# Designing a minibinder against an acyl-CoA thioesterase

The binder covers an exposed strand edge, the helical surface beside it and a few nearby loops on an acyl-CoA thioesterase from Alphaproteobacteria. All structures and binding changes described here are predictions of a computational model, not observations.

Target sequence: MTLHRLEHVVSFGDCDPAGIVFYPNYYAWMDATFHGYLRTSGPGHAALCRDLGARGVGLMETGMRYRAPASDGDRIEITLDAIDWAEKSLRASFTARVGARLIFEGFETRGLFVADAEGRLRAAPVAALRALLG

Starting binder, 89 residues: MADDFDVHVKFDYDDDDDDEDGIAEVEVTVTSDDIERINVRHLLSLIESQVDQSARDLGLFRGLLRRRVKREVEGSPNTLTVRITFLDS

Folding the sequences together gives this model.
């Protein structure tokens, strides 16, 4: 079951001189897909942080396995496929395709970061976050 | 395959290393069968993009203030590791 989807028609400006998508755009689109999920299943990142007293739903780890390039004119679809919830983190899994062609598989591991008494960021339990995304 | 490679990014917001080590650290590891074929401009831009994304999500930097950074680079035939420390500006 797909949790969220982002579609984008690759433009000339998304590509490097060799005609393939500039790598940072893939990460930006993956991240936009996660934030889109926060807006469709909940009130969005800023409102979630206000409601939870948090500094952010921030990255702990992210990765991407590139499989094939995308080019100008391609309709790329990035899907958030699953979220695996742990006590103090979540791991979001993503797939990007142009038609049947797999472009990348990616993930983001995020925590709910709150400030402690010294102002240091600490990962808090994510159960309240999960409940607000119901 | 020309661009078949893996990128892995870890974020450390713990400042156990005290004030002079900064307020956050990012470690980027790229693994490839042929690291020299990786487009360096793309890789550097990717690293900066991931750092900027994390900083915005967590409010680590105020407004439009420039970030001071320290970069450390380590390479081997199949792996490039870049460690970026964000310093209080």
């Amino acid at each position: 079951m797909t949790l969220h989807r982002l579609e984008h028609v690759v433009s000339f400006g998304d590509c490097d001189p060799a005609g393939i998508v500039f790598y940072p755009n893939y990460y930006a689109w993956m991240d936009a897909t996660f934030h889109g999920y926060l807006r469709t299943s909940g009130p969005g990142h800023a409102a979630l942080c206000r409601d939870l007293g948090a500094r952010g739903v921030g990255l702990m780890e992210t990765g991407m396995r590139y499989r094939a390039p995308a080019s100008d004119g391609d309709r790329i679809e990035i899907t958030l496929d699953a979220i695996d919830w742990a006590e103090k983190s979540l791991r979001a899994s993503f797939t990007a395709r142009v038609g049947a062609r797999l472009i990348f598989e990616g993930f983001e591991t995020r925590g709910l970061f709150v400030a402690d008494a010294e102002g240091r960021l600490r990962a808090a339990p994510v159960a309240a976050l999960r409940a607000l995304l119901g | 395959m020309a661009d078949d490679f893996d990128v892995h990014v870890k974020f450390d917001y713990d400042d156990d290393d005290d004030d002079e080590d900064g307020i956050a650290e990012v470690e980027v590891t790229v693994t490839s069968d042929d690291i020299e074929r990786i487009n360096v401009r793309h890789l550097l831009s990717l690293i900066e993009s991931q750092v900027d994304q994390s900083a915005r999500d967590l409010g680590l930097f105020r407004g439009l203030l420039r970030r001071r950074v320290k970069r450390e680079v380590e390479g081997s035939p199949n792996t490039l590791t870049v460690r970026i420390t964000f310093l209080d500006s």

The binder's first strand pairs with the target's strand from L59 to Y66, while its first helix runs past the target's F22, Y27, D31 and H35. Each candidate is made from, and compared with, the working design, meaning the best so far. Substitutions always refer to the binder.

## The paired strands and the neighboring helix

What happens with V7Y and Q50K together? The binder's V7 shares a backbone hydrogen bond with target M64 and rests against target Y66. Q50, on the first helix, lies against target Y27.

Prediction: Binding is expected to be weaker, and the model cannot place the binder reliably. Tyrosine may crowd the strand pairing, but its effect cannot be separated from the lysine's.

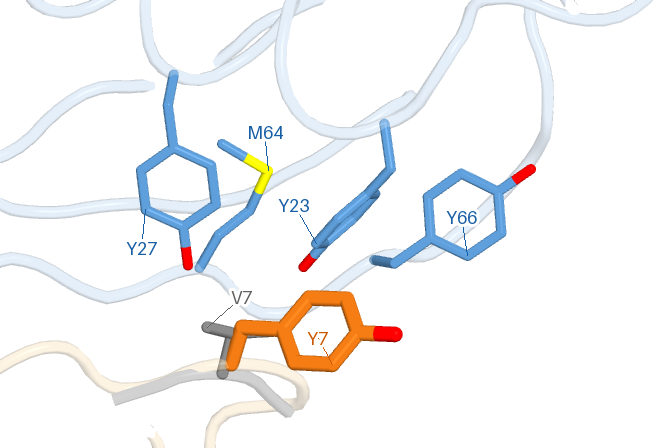
V7Y near target Y23, Y27, M64 and Y66, with the old side chain gray, the new one orange and target residues blue. Throughout, dashed lines are the polar contacts of just the one model drawn; the discussion ignores those that don't recur across predictions.

How does V9Y fare? V9, further along the binder's strand, touches target T62 and pairs with its backbone.

Prediction: This is a much poorer predicted binder, with no dependable bound structure. The space beside T62 probably cannot hold an aromatic ring.

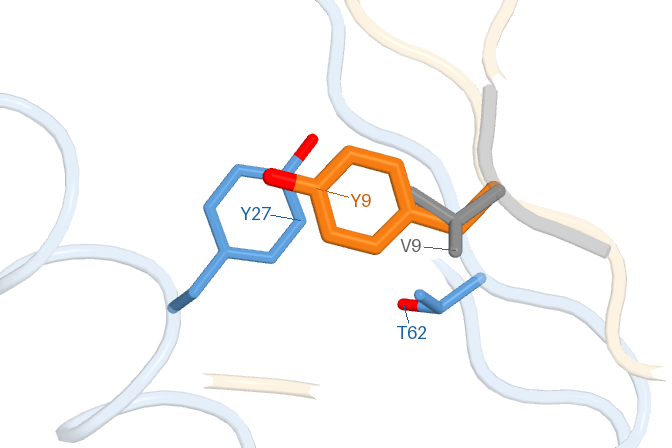
V9Y with target Y27 and T62.

What does D57V do? On the binder's first helix, D57 forms a hydrogen bond with target H35 and a salt bridge with target R110, but also sits near the like charge of target D31.

Prediction: Predicted binding is essentially unchanged, and the substitution is not kept. Valine only grazes target H45 and R55. Relief from charge repulsion may offset the lost polar bonds.

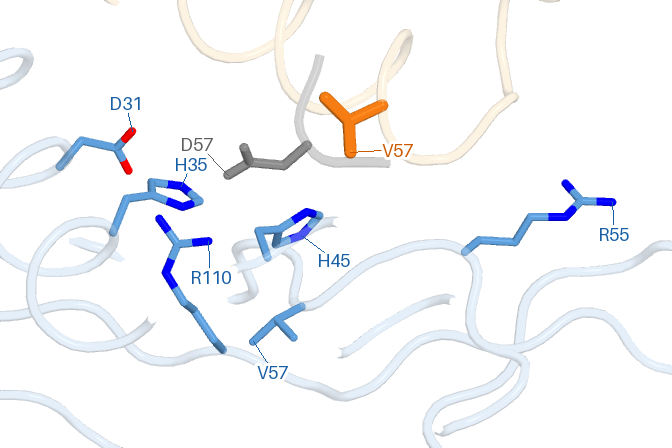
D57V with target D31, H35, H45, R55, V57 and R110.

What about V7R, which replaces the strand valine touching target M64 and Y66?

Prediction: It is expected to hurt greatly, and the binder's position becomes uncertain. A long, charged side chain probably fits badly between the paired strands and the target's nearby aromatic rings.

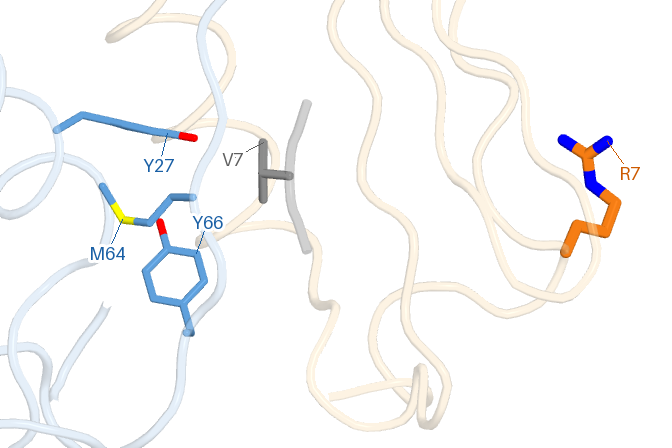
V7R laid onto the earlier design's pose, with target Y27, M64 and Y66.

How does L46Y compare? L46, on the binder's first helix, nestles against target P24 and Y27.

Prediction: Modelled binding stays about level, so leucine remains. Tyrosine still touches P24 and hydrogen-bonds to the backbone of target P24 and A28. However, the binder's H42 loses touch with target D16 and Y23, which may cancel the gain.

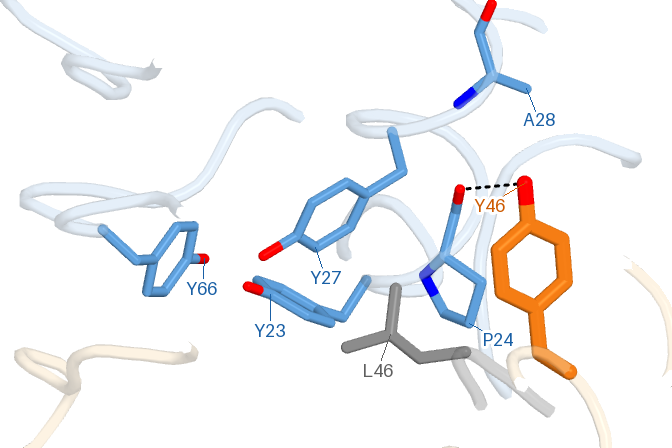
L46Y with target Y23, P24, Y27, A28 and Y66.

What follows from Y13K? The binder's Y13 hydrogen-bonds to the backbone of target L59 and lies against target L59, F113 and L121.

Prediction: Predicted binding is far weaker, and no trustworthy pose emerges. Lysine likely cannot replace a broad ring on this hydrophobic patch.

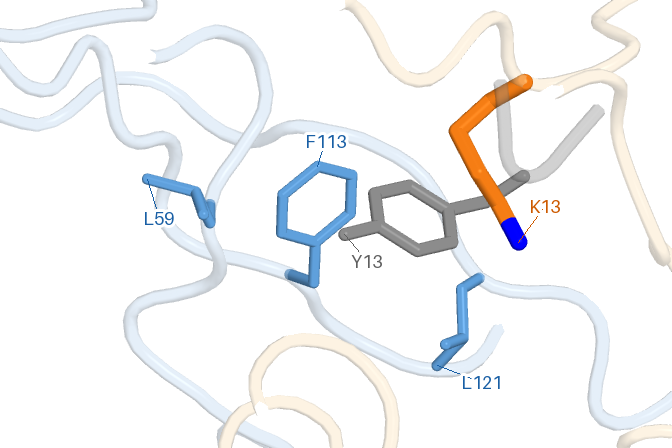
Y13K with target L59, F113 and L121.

What does V9I do at the strand position that pairs with and touches target T62?

Prediction: It is expected to help, and it enters the working design. Isoleucine keeps the T62 contacts, and the binder's V7 now touches and hydrogen-bonds to target Y27, although binder H42 loses its hydrogen bond to target D16. Isoleucine has valine's strand-favoring branched shape plus one carbon, which may fill the space more snugly.

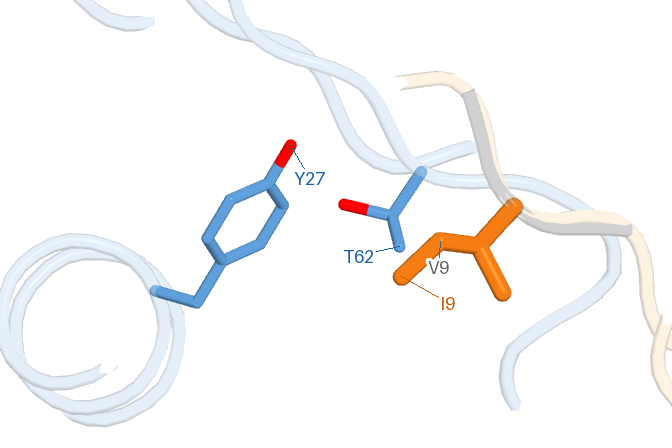
V9I with target Y27 and T62.

How do I9A and K10L fare together? The binder's I9 sits on target T62, and its neighbor K10 leans on target E61.

Prediction: The pair makes a much poorer predicted binder. Alanine retains the backbone bond but no longer packs against T62, while leucine still touches E61. Lost filling at position 9 is a plausible cause, though removing a positive charge beside E61 could also matter.

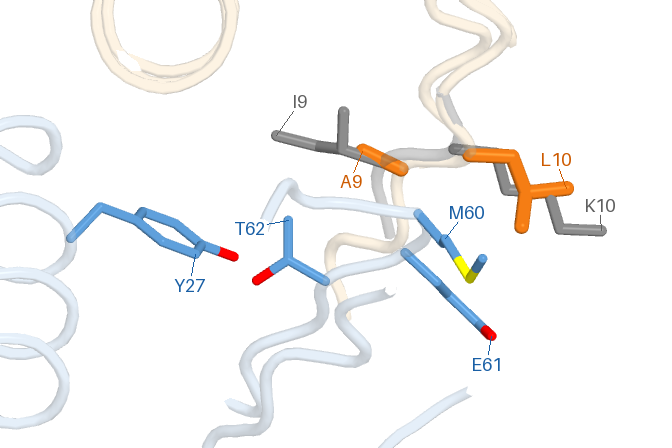
I9A and K10L with target Y27, M60, E61 and T62.

## The ends of the interface

What happens with D4E and Q50A? D4, in the binder's opening loop, forms a salt bridge with target R67, and the helix residue Q50 touches target Y27.

Prediction: Predicted binding is stronger, and both substitutions are carried forward. E4 rests against R67 without the salt bridge, A50 makes no lasting target contact, and the binder's L46 now reaches target Y23. A smaller residue at 50 may let the helix settle differently, but neither change is tested alone.

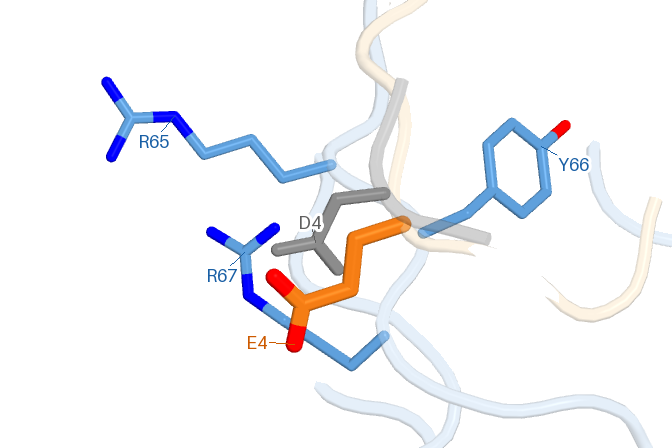
D4E with target R65, Y66 and R67.

What do K10R and L60F do together? The binder's K10 touches target E61, while L60, on its second helix, only brushes target R55.

Prediction: Computed binding hardly moves, and neither is kept. R10 skims target M60 and E61, and F60 settles against target L121. A small loss and a small gain may balance.

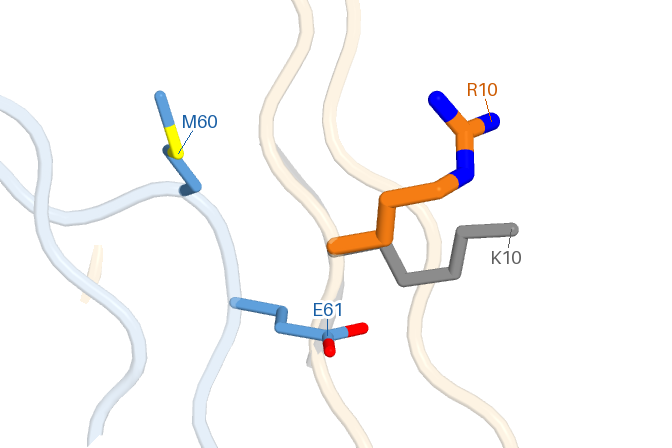
K10R with target M60 and E61.

How does the combination of D57A and L58A compare? The binder's D57 bonds to target H35 and R110. L58 lies over target G56, G58 and F113, and its backbone hydrogen-bonds to target R55.

Prediction: It is expected to hurt badly. Both alanines make only glancing contacts, and a salt bridge between binder D21 and target R55 disappears. The end of the helix probably loses its grip, though this candidate cannot apportion the loss.

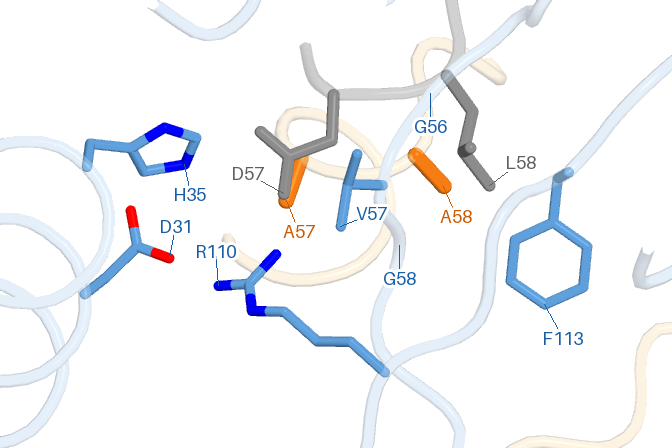
D57A and L58A with target D31, H35, G56, V57, G58, R110 and F113.

What comes of E4Q with V7F? The binder's E4 rests against target R67, while V7 pairs with target M64 and both touches and hydrogen-bonds to target Y27.

Prediction: Predicted binding is weaker. Q4 still touches R67. F7 keeps the M64 backbone bond and lies against target Y23, G63 and M64, but gives up Y27. This fits the idea that position 7 disfavors bulk, although the charge lost at position 4 may contribute.

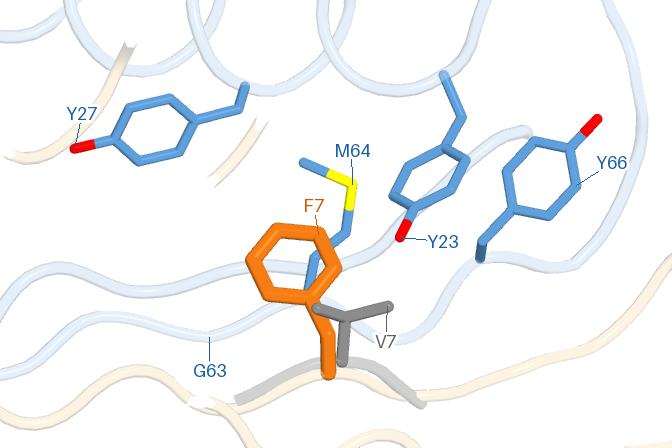
V7F with target Y23, Y27, G63, M64 and Y66.

## The end of the binder's first helix

What does D57A do alone, replacing the aspartate that bonds to target H35 and R110?

Prediction: Modelled binding is far weaker. Alanine merely skims target H45, R55 and G56. Valine gave up the same polar bonds without penalty in the starting design, so their loss is not a full explanation. Valine's extra bulk may compensate, or the intervening substitutions may make D57 more important.

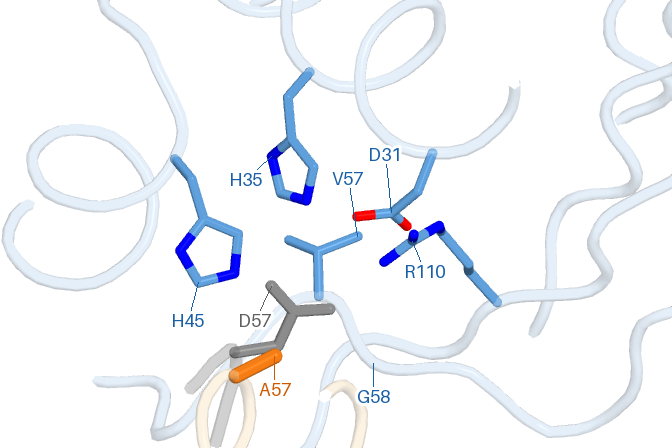
D57A with target D31, H35, H45, V57, G58 and R110.

And L58A alone, replacing the leucine that covers target G56, G58 and F113 and bonds to target R55?

Prediction: This is a poorer predicted binder, though the drop is smaller than with D57A. Alanine hardly reaches the patch, and the binder's Y13 loses its packing against target L59 and L121. The target's glycines have no side chains, so the binder probably has to supply the bulk here.

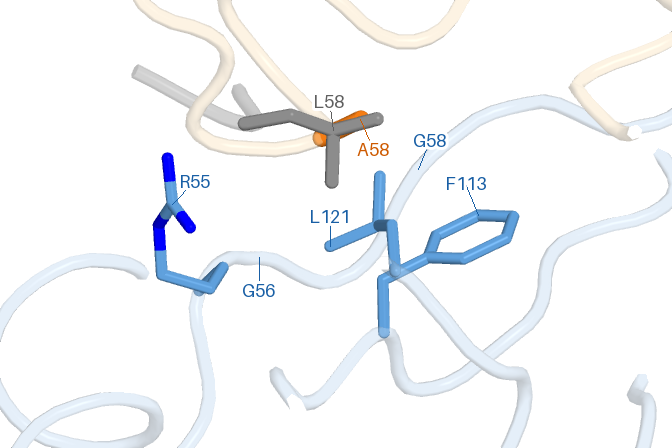
L58A with target R55, G56, G58, F113 and L121.

## Around the target's tyrosines

How do D3N and F5Y fare? The binder's loop residue D3 grazes target Y66. F5, on the strand, lies against target Y23 and Y66 and pairs with the Y66 backbone.

Prediction: Predicted binding is about the same, and the working design stands. N3 remains peripheral, while Y5 keeps the Y66 contacts but loses Y23. Preserving the ring and the backbone pairing may be enough.

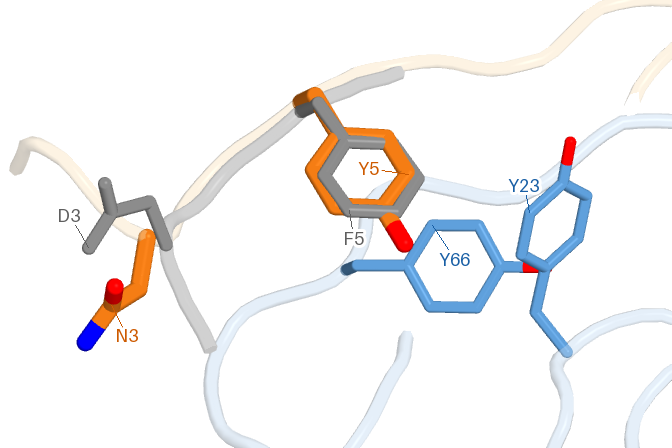
F5Y and D3N with target Y23 and Y66.

What happens with V7S and L46A? The binder's V7 contacts target Y27 and M64, and L46 rests on target Y23, P24 and Y27.

Prediction: The pair is expected to help, and both join the working design. Serine keeps the backbone bonds, touches Y23 and Y27, and adds side-chain hydrogen bonds to both. A46 still meets Y23 and P24. Smaller residues may make room for the tyrosines while serine gives them a polar partner, but the credit cannot be divided.

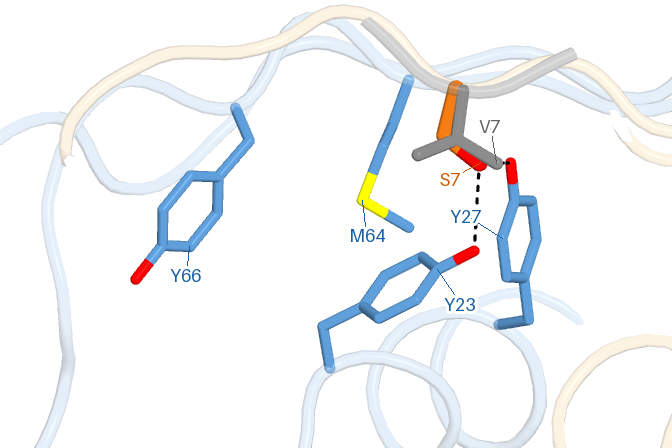
V7S with target Y23, Y27, M64 and Y66.

## Charged positions across the interface

How does D57A behave now that the binder carries S7 and A46? D57 still bonds to target H35 and R110.

Prediction: Predicted binding is much weaker. Alanine only brushes target H45 and R55, and the binder's L58 and G59 lose their backbone hydrogen bonds to R55. This suggests that the substitution also loosens its neighbors.

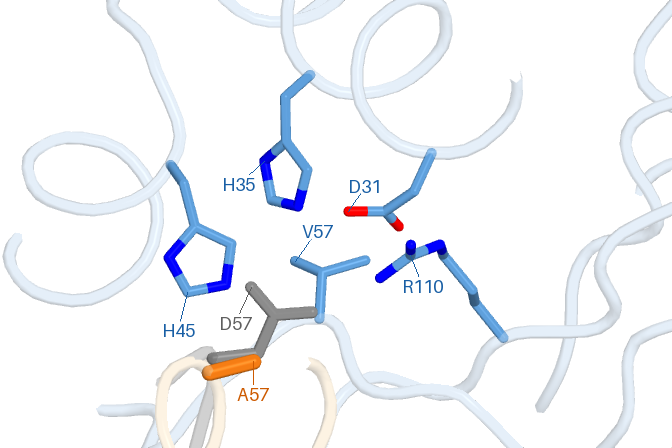
D57A with target D31, H35, H45, V57 and R110.

What do D6V and R62I do together? The binder's strand residue D6 lies against target R65 and forms a salt bridge with target R67. R62, on the binder's second helix, has no consistent target contact.

Prediction: The result is a far poorer predicted binder. V6 touches R65 but cannot form the salt bridge, I62 stays off the target, and binder S7 no longer packs against target Y23 and Y27. Losing an acid beside the arginines is a likely cause, though R62I could disturb the binder's own fold.

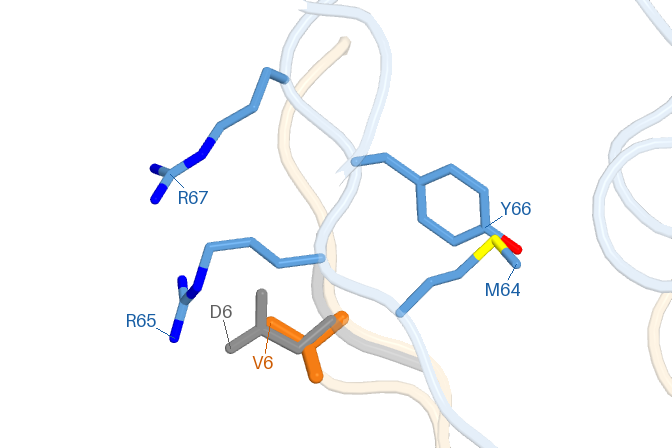
D6V with target M64, R65, Y66 and R67.

How does E20R combined with D57A compare? The binder's loop residue E20 makes no regular contact with the target, while D57 engages target H35 and R110.

Prediction: Computed binding is far weaker. R20 also stays clear of the target, and A57 just grazes target R55. D57A alone causes a large drop in this same design, so no effect of E20R is needed to explain the result.

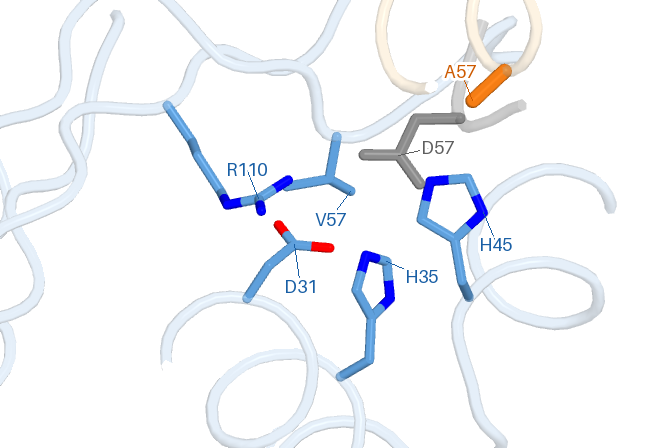
D57A with target D31, H35, H45, V57 and R110.

## What this target wants from a binder

The best design carries D4E, V7S, V9I, L46A and Q50A. It is a far better predicted binder than the starting design, and its interface is modelled with confidence.

Final sequence: MADEFDSHIKFDYDDDDDDEDGIAEVEVTVTSDDIERINVRHLLSAIESAVDQSARDLGLFRGLLRRRVKREVEGSPNTLTVRITFLDS

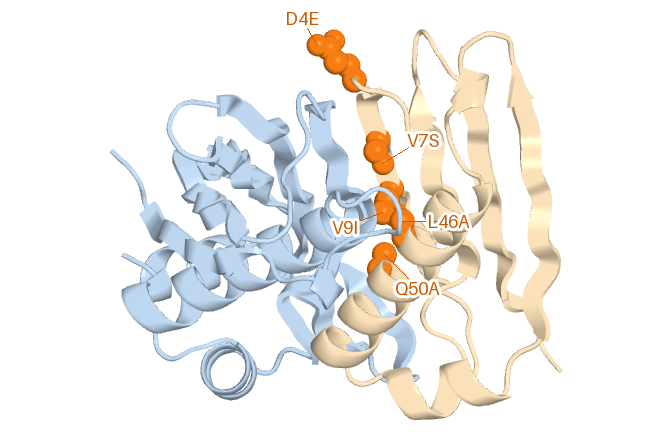
The final complex, with the target pale blue, the binder pale orange and side chains that differ from the start as orange spheres.

The predictions favor a binder strand whose positions 5, 7, 9 and 11 pair with the backbone of target Y66, M64, T62 and M60. Position 5 suits an aromatic ring. Position 7 does best with a small side chain, notably serine beside target Y23 and Y27, and every candidate with tyrosine, phenylalanine or arginine there fares worse. Position 9 prefers isoleucine, a medium, branched hydrophobic residue. Tyrosine there is strongly disfavored, as is alanine when combined with K10L.

Around the target's glycines and F113, the predictions favor substantial side chains: tyrosine rather than lysine at binder position 13, and leucine rather than alanine at 58. Aspartate at 57 serves target H35 and R110. Valine is tolerated there in the starting design, but alanine is the substitution most consistently disfavored.

Acidic residues at binder positions 4 and 6, near target R65 and R67, and alanines at 46 and 50, near the target's helix, also belong to the favored design. That evidence is less certain, because it comes from paired substitutions.